The surface this binder covers is a stretch of helices on a four-helix bundle protein from Bacteroidota. Leucines, isoleucines and phenylalanines run along it, bordered by charged side chains, many of them acidic.

Here is the target: MRDYKKLDVWKKSHELNMFIKKEIATKFPKEERFELTSQLTRASLSIPLNIVEGCGRFTDKDFAHFIDTALGSTNEIDYCCLCASELNYISEE

And here is the starting binder, a 65-residue minibinder: MKNEELKERLAKILKKYEKKWEKIFKKIANKDYDPDIKIEALRFFTQYVKMLIKYAKFRAREEDE

The binder lays its second helix along that surface, with its first helix alongside. Each design modifies the incumbent, the best binder so far, and is compared with it. All structures and outcomes are computed, and none is confirmed by experiment.

We begin in the binder's second helix. With Val49 to Leu, the binder is expected to bind less tightly. Valine nestles against the target's Lys12, Ser13 and Leu16, whereas leucine yields no reliable model of the complex. Perhaps the longer side chain lacks room. We keep valine.

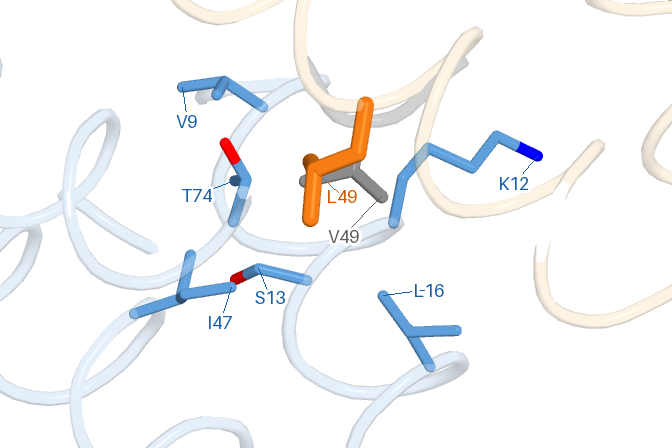
Val49 to Leu near the target's Lys12, Ser13 and Leu16, with the old side chain gray, the new one orange and target residues blue. In every panel, a dashed line is a polar contact in that particular model; the description keeps to bonds found in a majority of the models.

After Trp21 to Gln, in the first helix, predicted affinity is lower. Tryptophan covers the target's Lys12, Glu15 and Leu16 and hydrogen-bonds to Glu15. Glutamine leaves the binder's placement uncertain, possibly because it cannot replace that broad ring. Tryptophan stays.

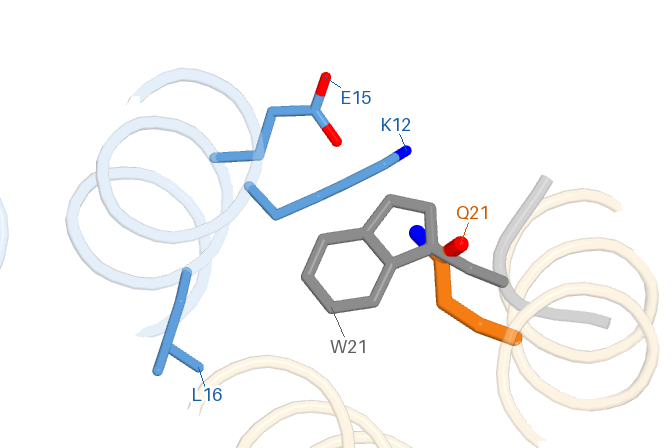
Trp21 to Gln beside the target's Lys12, Glu15 and Leu16.

Following Ala41 to Gly, modelled affinity decreases. Alanine only grazes the target's Phe19, yet with glycine no dependable complex emerges. Glycine's flexibility may weaken the second helix, and we retain alanine.

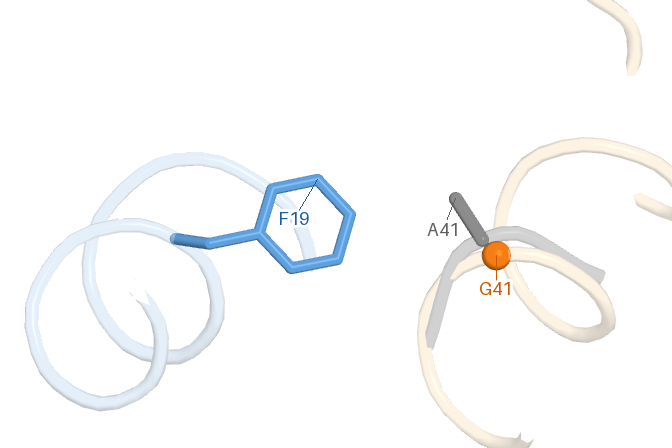
Ala41 to Gly near the target's Phe19.

With Val49 to Ile, we expect weaker binding. Valine's fit against the target's Lys12, Ser13 and Leu16 again gives way to an uncertain placement. Leucine and isoleucine each add one carbon, which suggests that valine already fills the space. The incumbent stands.

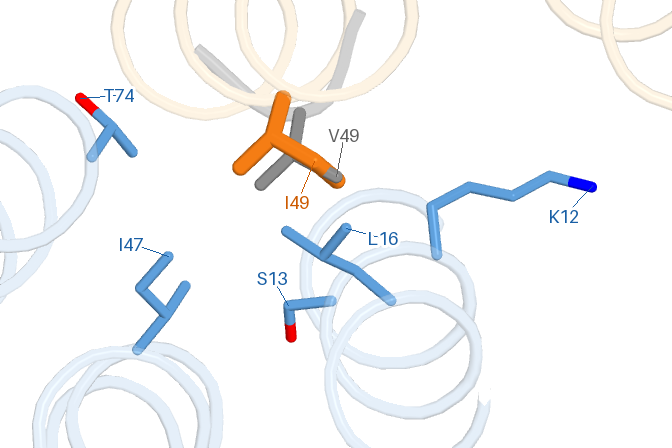
Val49 to Ile facing the target's Lys12, Ser13 and Leu16.

After Ala60 to His, computed affinity is lower. Alanine, late in the second helix, rests on the target's Phe63. Histidine gives no trustworthy arrangement, perhaps because its polar ring is too bulky here, so it is dropped.

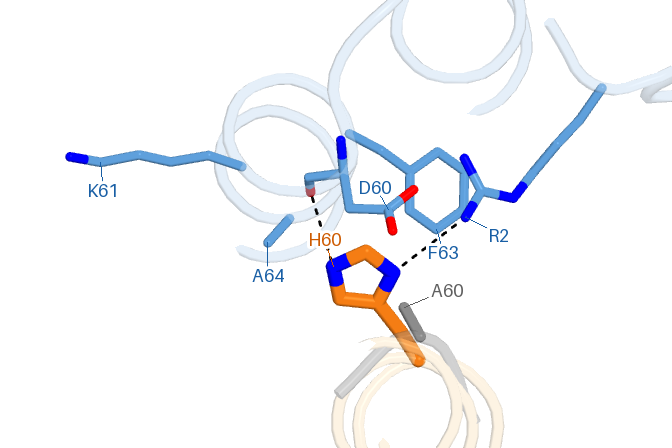
Ala60 to His near the target's Asp60 and Phe63.

Following Ile39 to Met, predicted affinity increases. Both side chains lean on the target's Ile90 from early in the second helix. Elsewhere, the binder's Pro35 meets the target's Ser91 and its Ala41 settles onto Phe19, while its Glu63 loses a salt bridge to Arg2. Flexible methionine may let this end seat better. This becomes the incumbent.

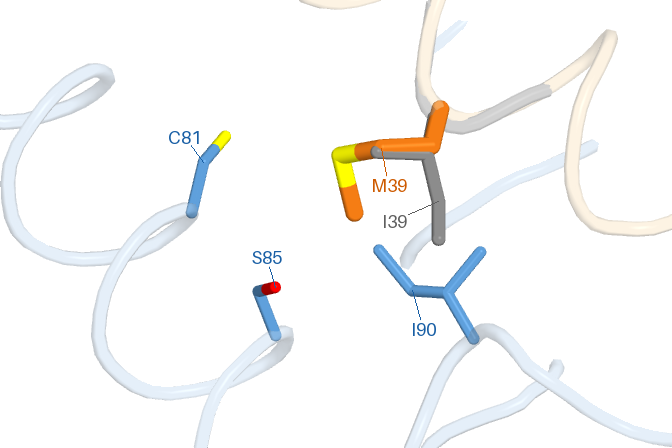
Ile39 to Met beside the target's Cys81, Ser85 and Ile90.

With Leu52 to Trp and Ala60 to Thr, the binder is expected to hold less tightly. Tryptophan keeps leucine's partners, the target's Asp8, Val9 and Lys12, and threonine adds the target's Asp60 to Phe63. The binder's Glu18 gains a salt bridge to Lys12 but approaches the like-charged Asp8, and its Ala41 leaves Phe19. We cannot apportion the loss, and keep neither substitution.

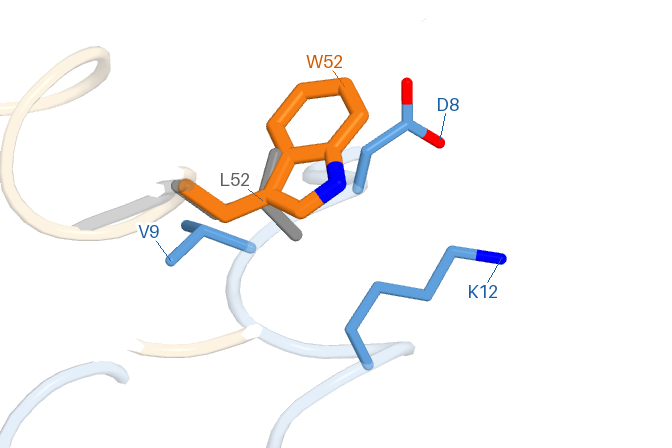
Leu52 to Trp against the target's Asp8, Val9 and Lys12.

After Phe45 to His, predicted affinity is about the same. Phenylalanine lies on the target's Leu16 and Phe19. Histidine contacts Glu15 and Leu16 and hydrogen-bonds to the backbone of Lys12, so a polar bond may offset lost hydrophobic packing. The incumbent keeps its place.

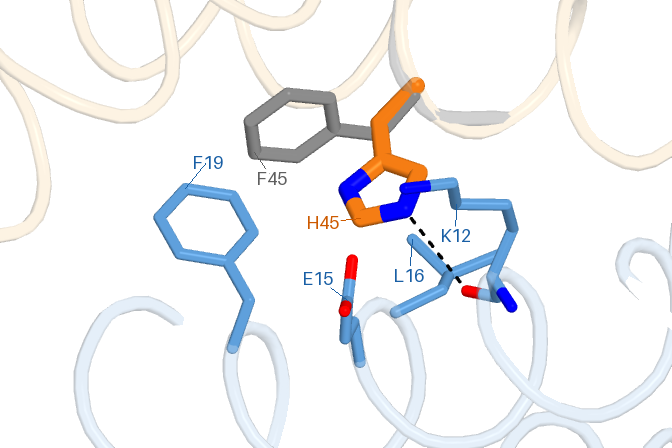
Phe45 to His among the target's Lys12, Glu15, Leu16 and Phe19.

Following Glu22 to Phe, modelled affinity falls sharply. This first-helix glutamate has no consistent partner in the incumbent, though it paired with the target's Lys12 in the starting model. Phenylalanine produces no credible complex. The contacts do not explain so large a loss, and glutamate remains.

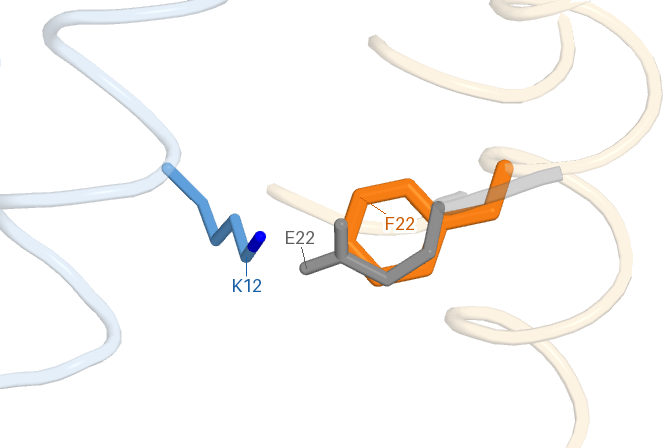
Glu22 to Phe near the target's Lys12.

With Asp36 to Lys, the binder is expected to bind more tightly. Neither residue, near the beginning of the second helix, holds a lasting contact. The binder's Pro35 and Met39 gain the target's Ile90 and Cys81 respectively, while its Ala41 leaves Phe19. Aspartate lay near the target's Glu92 in the starting model, so reversing the charge may ease long-range repulsion. We carry lysine forward.

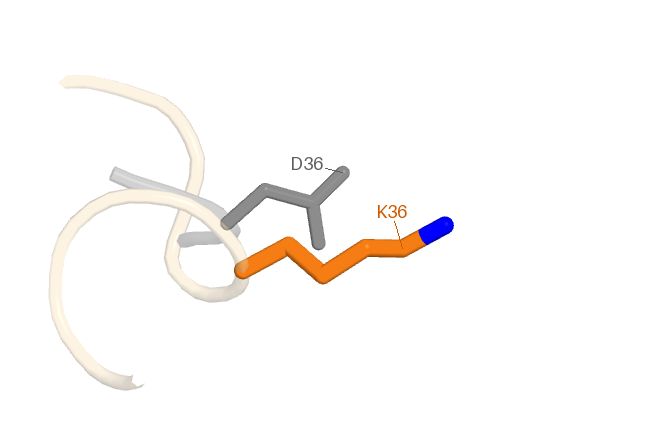
Asp36 to Lys, with no target residue close enough to draw.

After Ala56 to Tyr, computed affinity is lower. Alanine, in the second helix, brushes the target's Val9 and Phe63, while tyrosine presses on Leu7 and Val9. The binder's Trp21 gains contacts, but its Met39 and Phe45 lose some, suggesting that the ring nudges the binder out of position. Alanine stays.

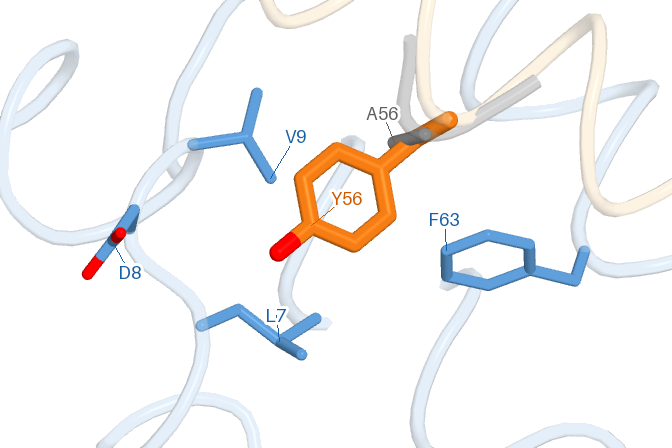
Ala56 to Tyr near the target's Leu7, Val9 and Phe63.

Following Leu52 to Phe and Arg61 to Phe, predicted affinity drops steeply. Position 52 still meets the target's Asp8, Val9 and Lys12, and position 61 has no regular partner either way. The binder's Phe45 slips off Lys12, which hardly explains such a fall. Both substitutions are discarded.

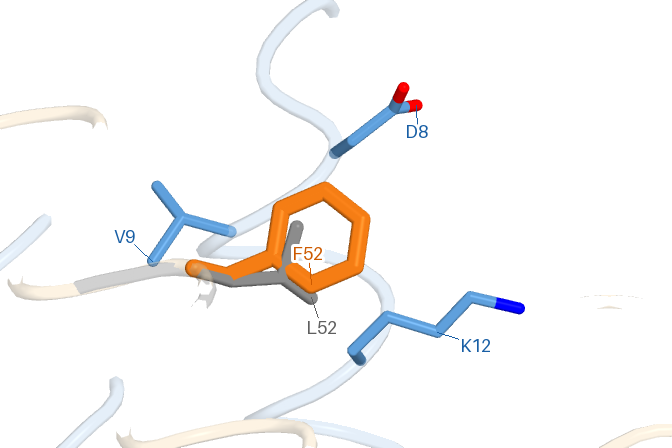
Leu52 to Phe beside the target's Asp8, Val9 and Lys12.

With Ile28 to Leu and Lys57 to Met, we expect tighter binding. Leucine, in the first helix, keeps isoleucine's contact with the target's Phe19. Methionine, in the second, gives up a salt bridge to the target's Asp68 but lies against both Asp68 and Ile67. The binder's Gln47 also gains a hydrogen bond to the target's Asp78. This design cannot divide the credit, and both substitutions join the incumbent.

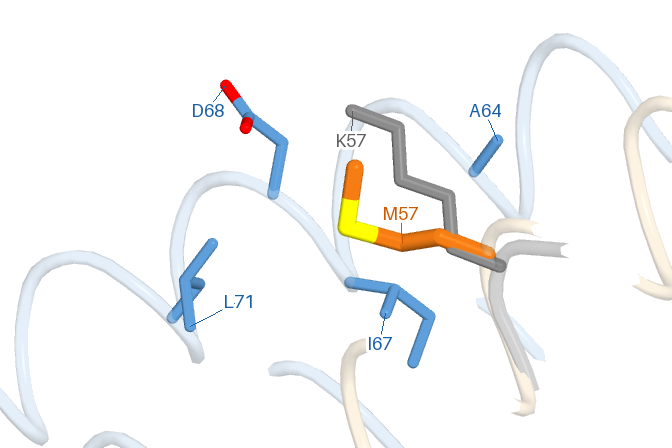
Lys57 to Met near the target's Ile67, Asp68 and Leu71.

After Leu52 to Phe alone, modelled affinity is far lower. Leucine's packing on the target's Asp8, Val9 and Lys12 gives way to an unreliable complex. So phenylalanine can do the damage without a change at position 61. Together with the tryptophan design, this suggests that aromatic rings fit poorly here. We keep leucine.

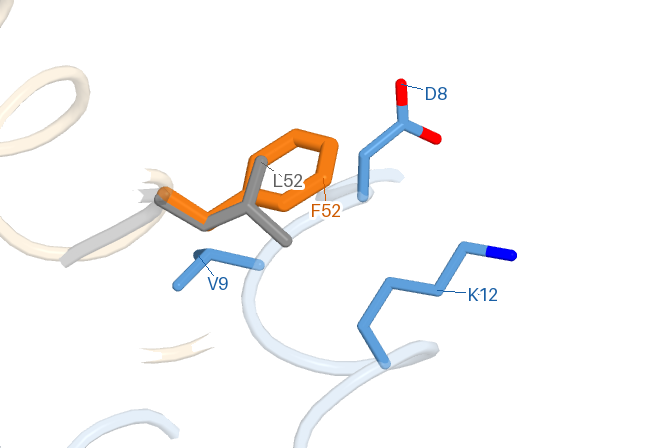
Leu52 to Phe alone, facing the target's Asp8, Val9 and Lys12.

Following Phe45 to Arg and Leu52 to Ile, predicted affinity decreases. The binder docks differently, with both positions leaving the patch around the target's Lys12. Arginine hydrogen-bonds to the target's Thr74 and Asn75 and forms a salt bridge with Asp78, which isoleucine only skims. Those polar bonds apparently cannot repay the lost packing. Either substitution could drive the move, and neither is kept.

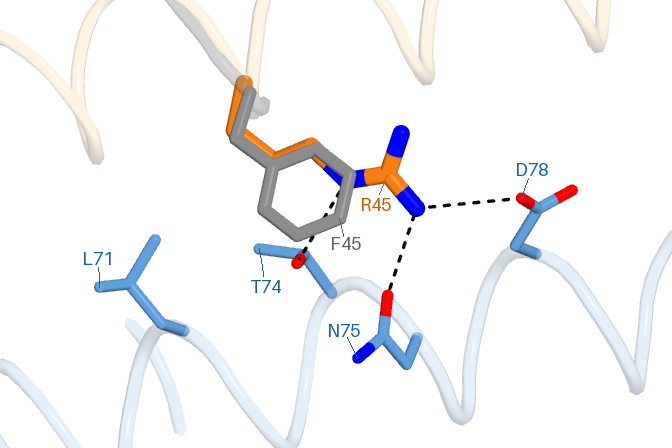
Phe45 to Arg near the target's Thr74, Asn75 and Asp78, with the old binder laid onto the new pose.

With Ala29 to Ile, the binder is expected to bind more tightly. Neither side chain, late in the first helix, stays in touch with the target. The binder's Lys38 gains a hydrogen bond to the backbone of the target's Glu23, while its Met39 loses Cys81. The benefit looks indirect, perhaps from firmer packing within the binder. Isoleucine is adopted.

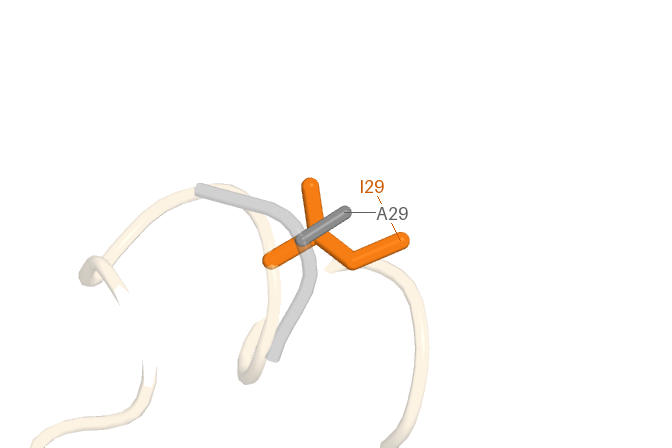
Ala29 to Ile, with no target residue within drawing distance.

After Met57 back to Lys, computed affinity is lower. Lysine keeps methionine's contacts with the target's Ile67 and Asp68 and restores the salt bridge, but the binder's Tyr33 and Lys38 lose contacts with the target's Glu23. This isolates a preference for methionine, perhaps because an exposed salt bridge repays little of the cost of shedding water. Methionine stays.

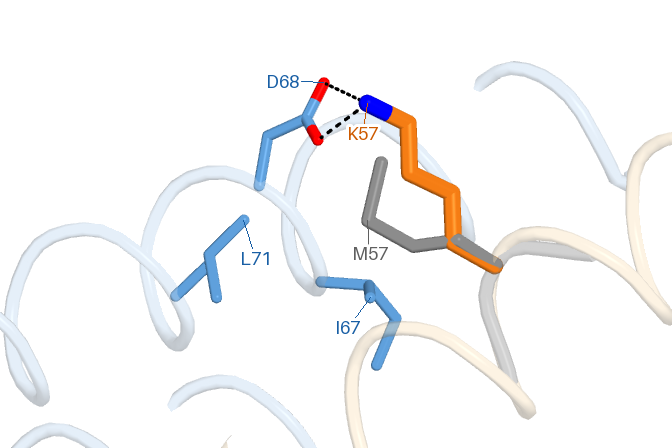
Met57 to Lys beside the target's Ile67, Asp68 and Leu71.

The best design, then, carries Ile28 to Leu, Ala29 to Ile, Asp36 to Lys, Ile39 to Met and Lys57 to Met. Its interface is confidently modelled, and it is predicted to bind far better than the starting binder.

Here is its sequence: MKNEELKERLAKILKKYEKKWEKIFKKLINKDYDPKIKMEALRFFTQYVKMLIKYAMFRAREEDE

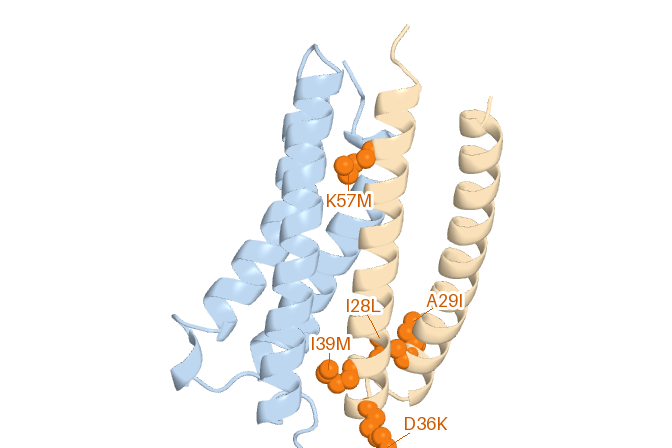
The final complex, with the target pale blue, the binder pale orange and side chains that differ from the start as orange spheres.

So what does this target want? The predictions favor a helix with a closely fitted hydrophobic face: the binder's Val49 against the target's Ser13 and Leu16, and its Leu52 against Val9. The binder's Leu42 and Ile53 extend that face, and its Gln47 and Lys50 bond to the target's Asp78, though these four were never varied.

Around that core, the predictions favor methionine at binder positions 39 and 57, tryptophan at 21, glutamate at 22, isoleucine at 29, lysine at 36, and alanine at 41, 56 and 60. Position 45 accepts phenylalanine or histidine. They argue against extra bulk at 49, 56 and 60, aromatic rings at 22 and 52, glycine at 41, and trading hydrophobic fit for a salt bridge.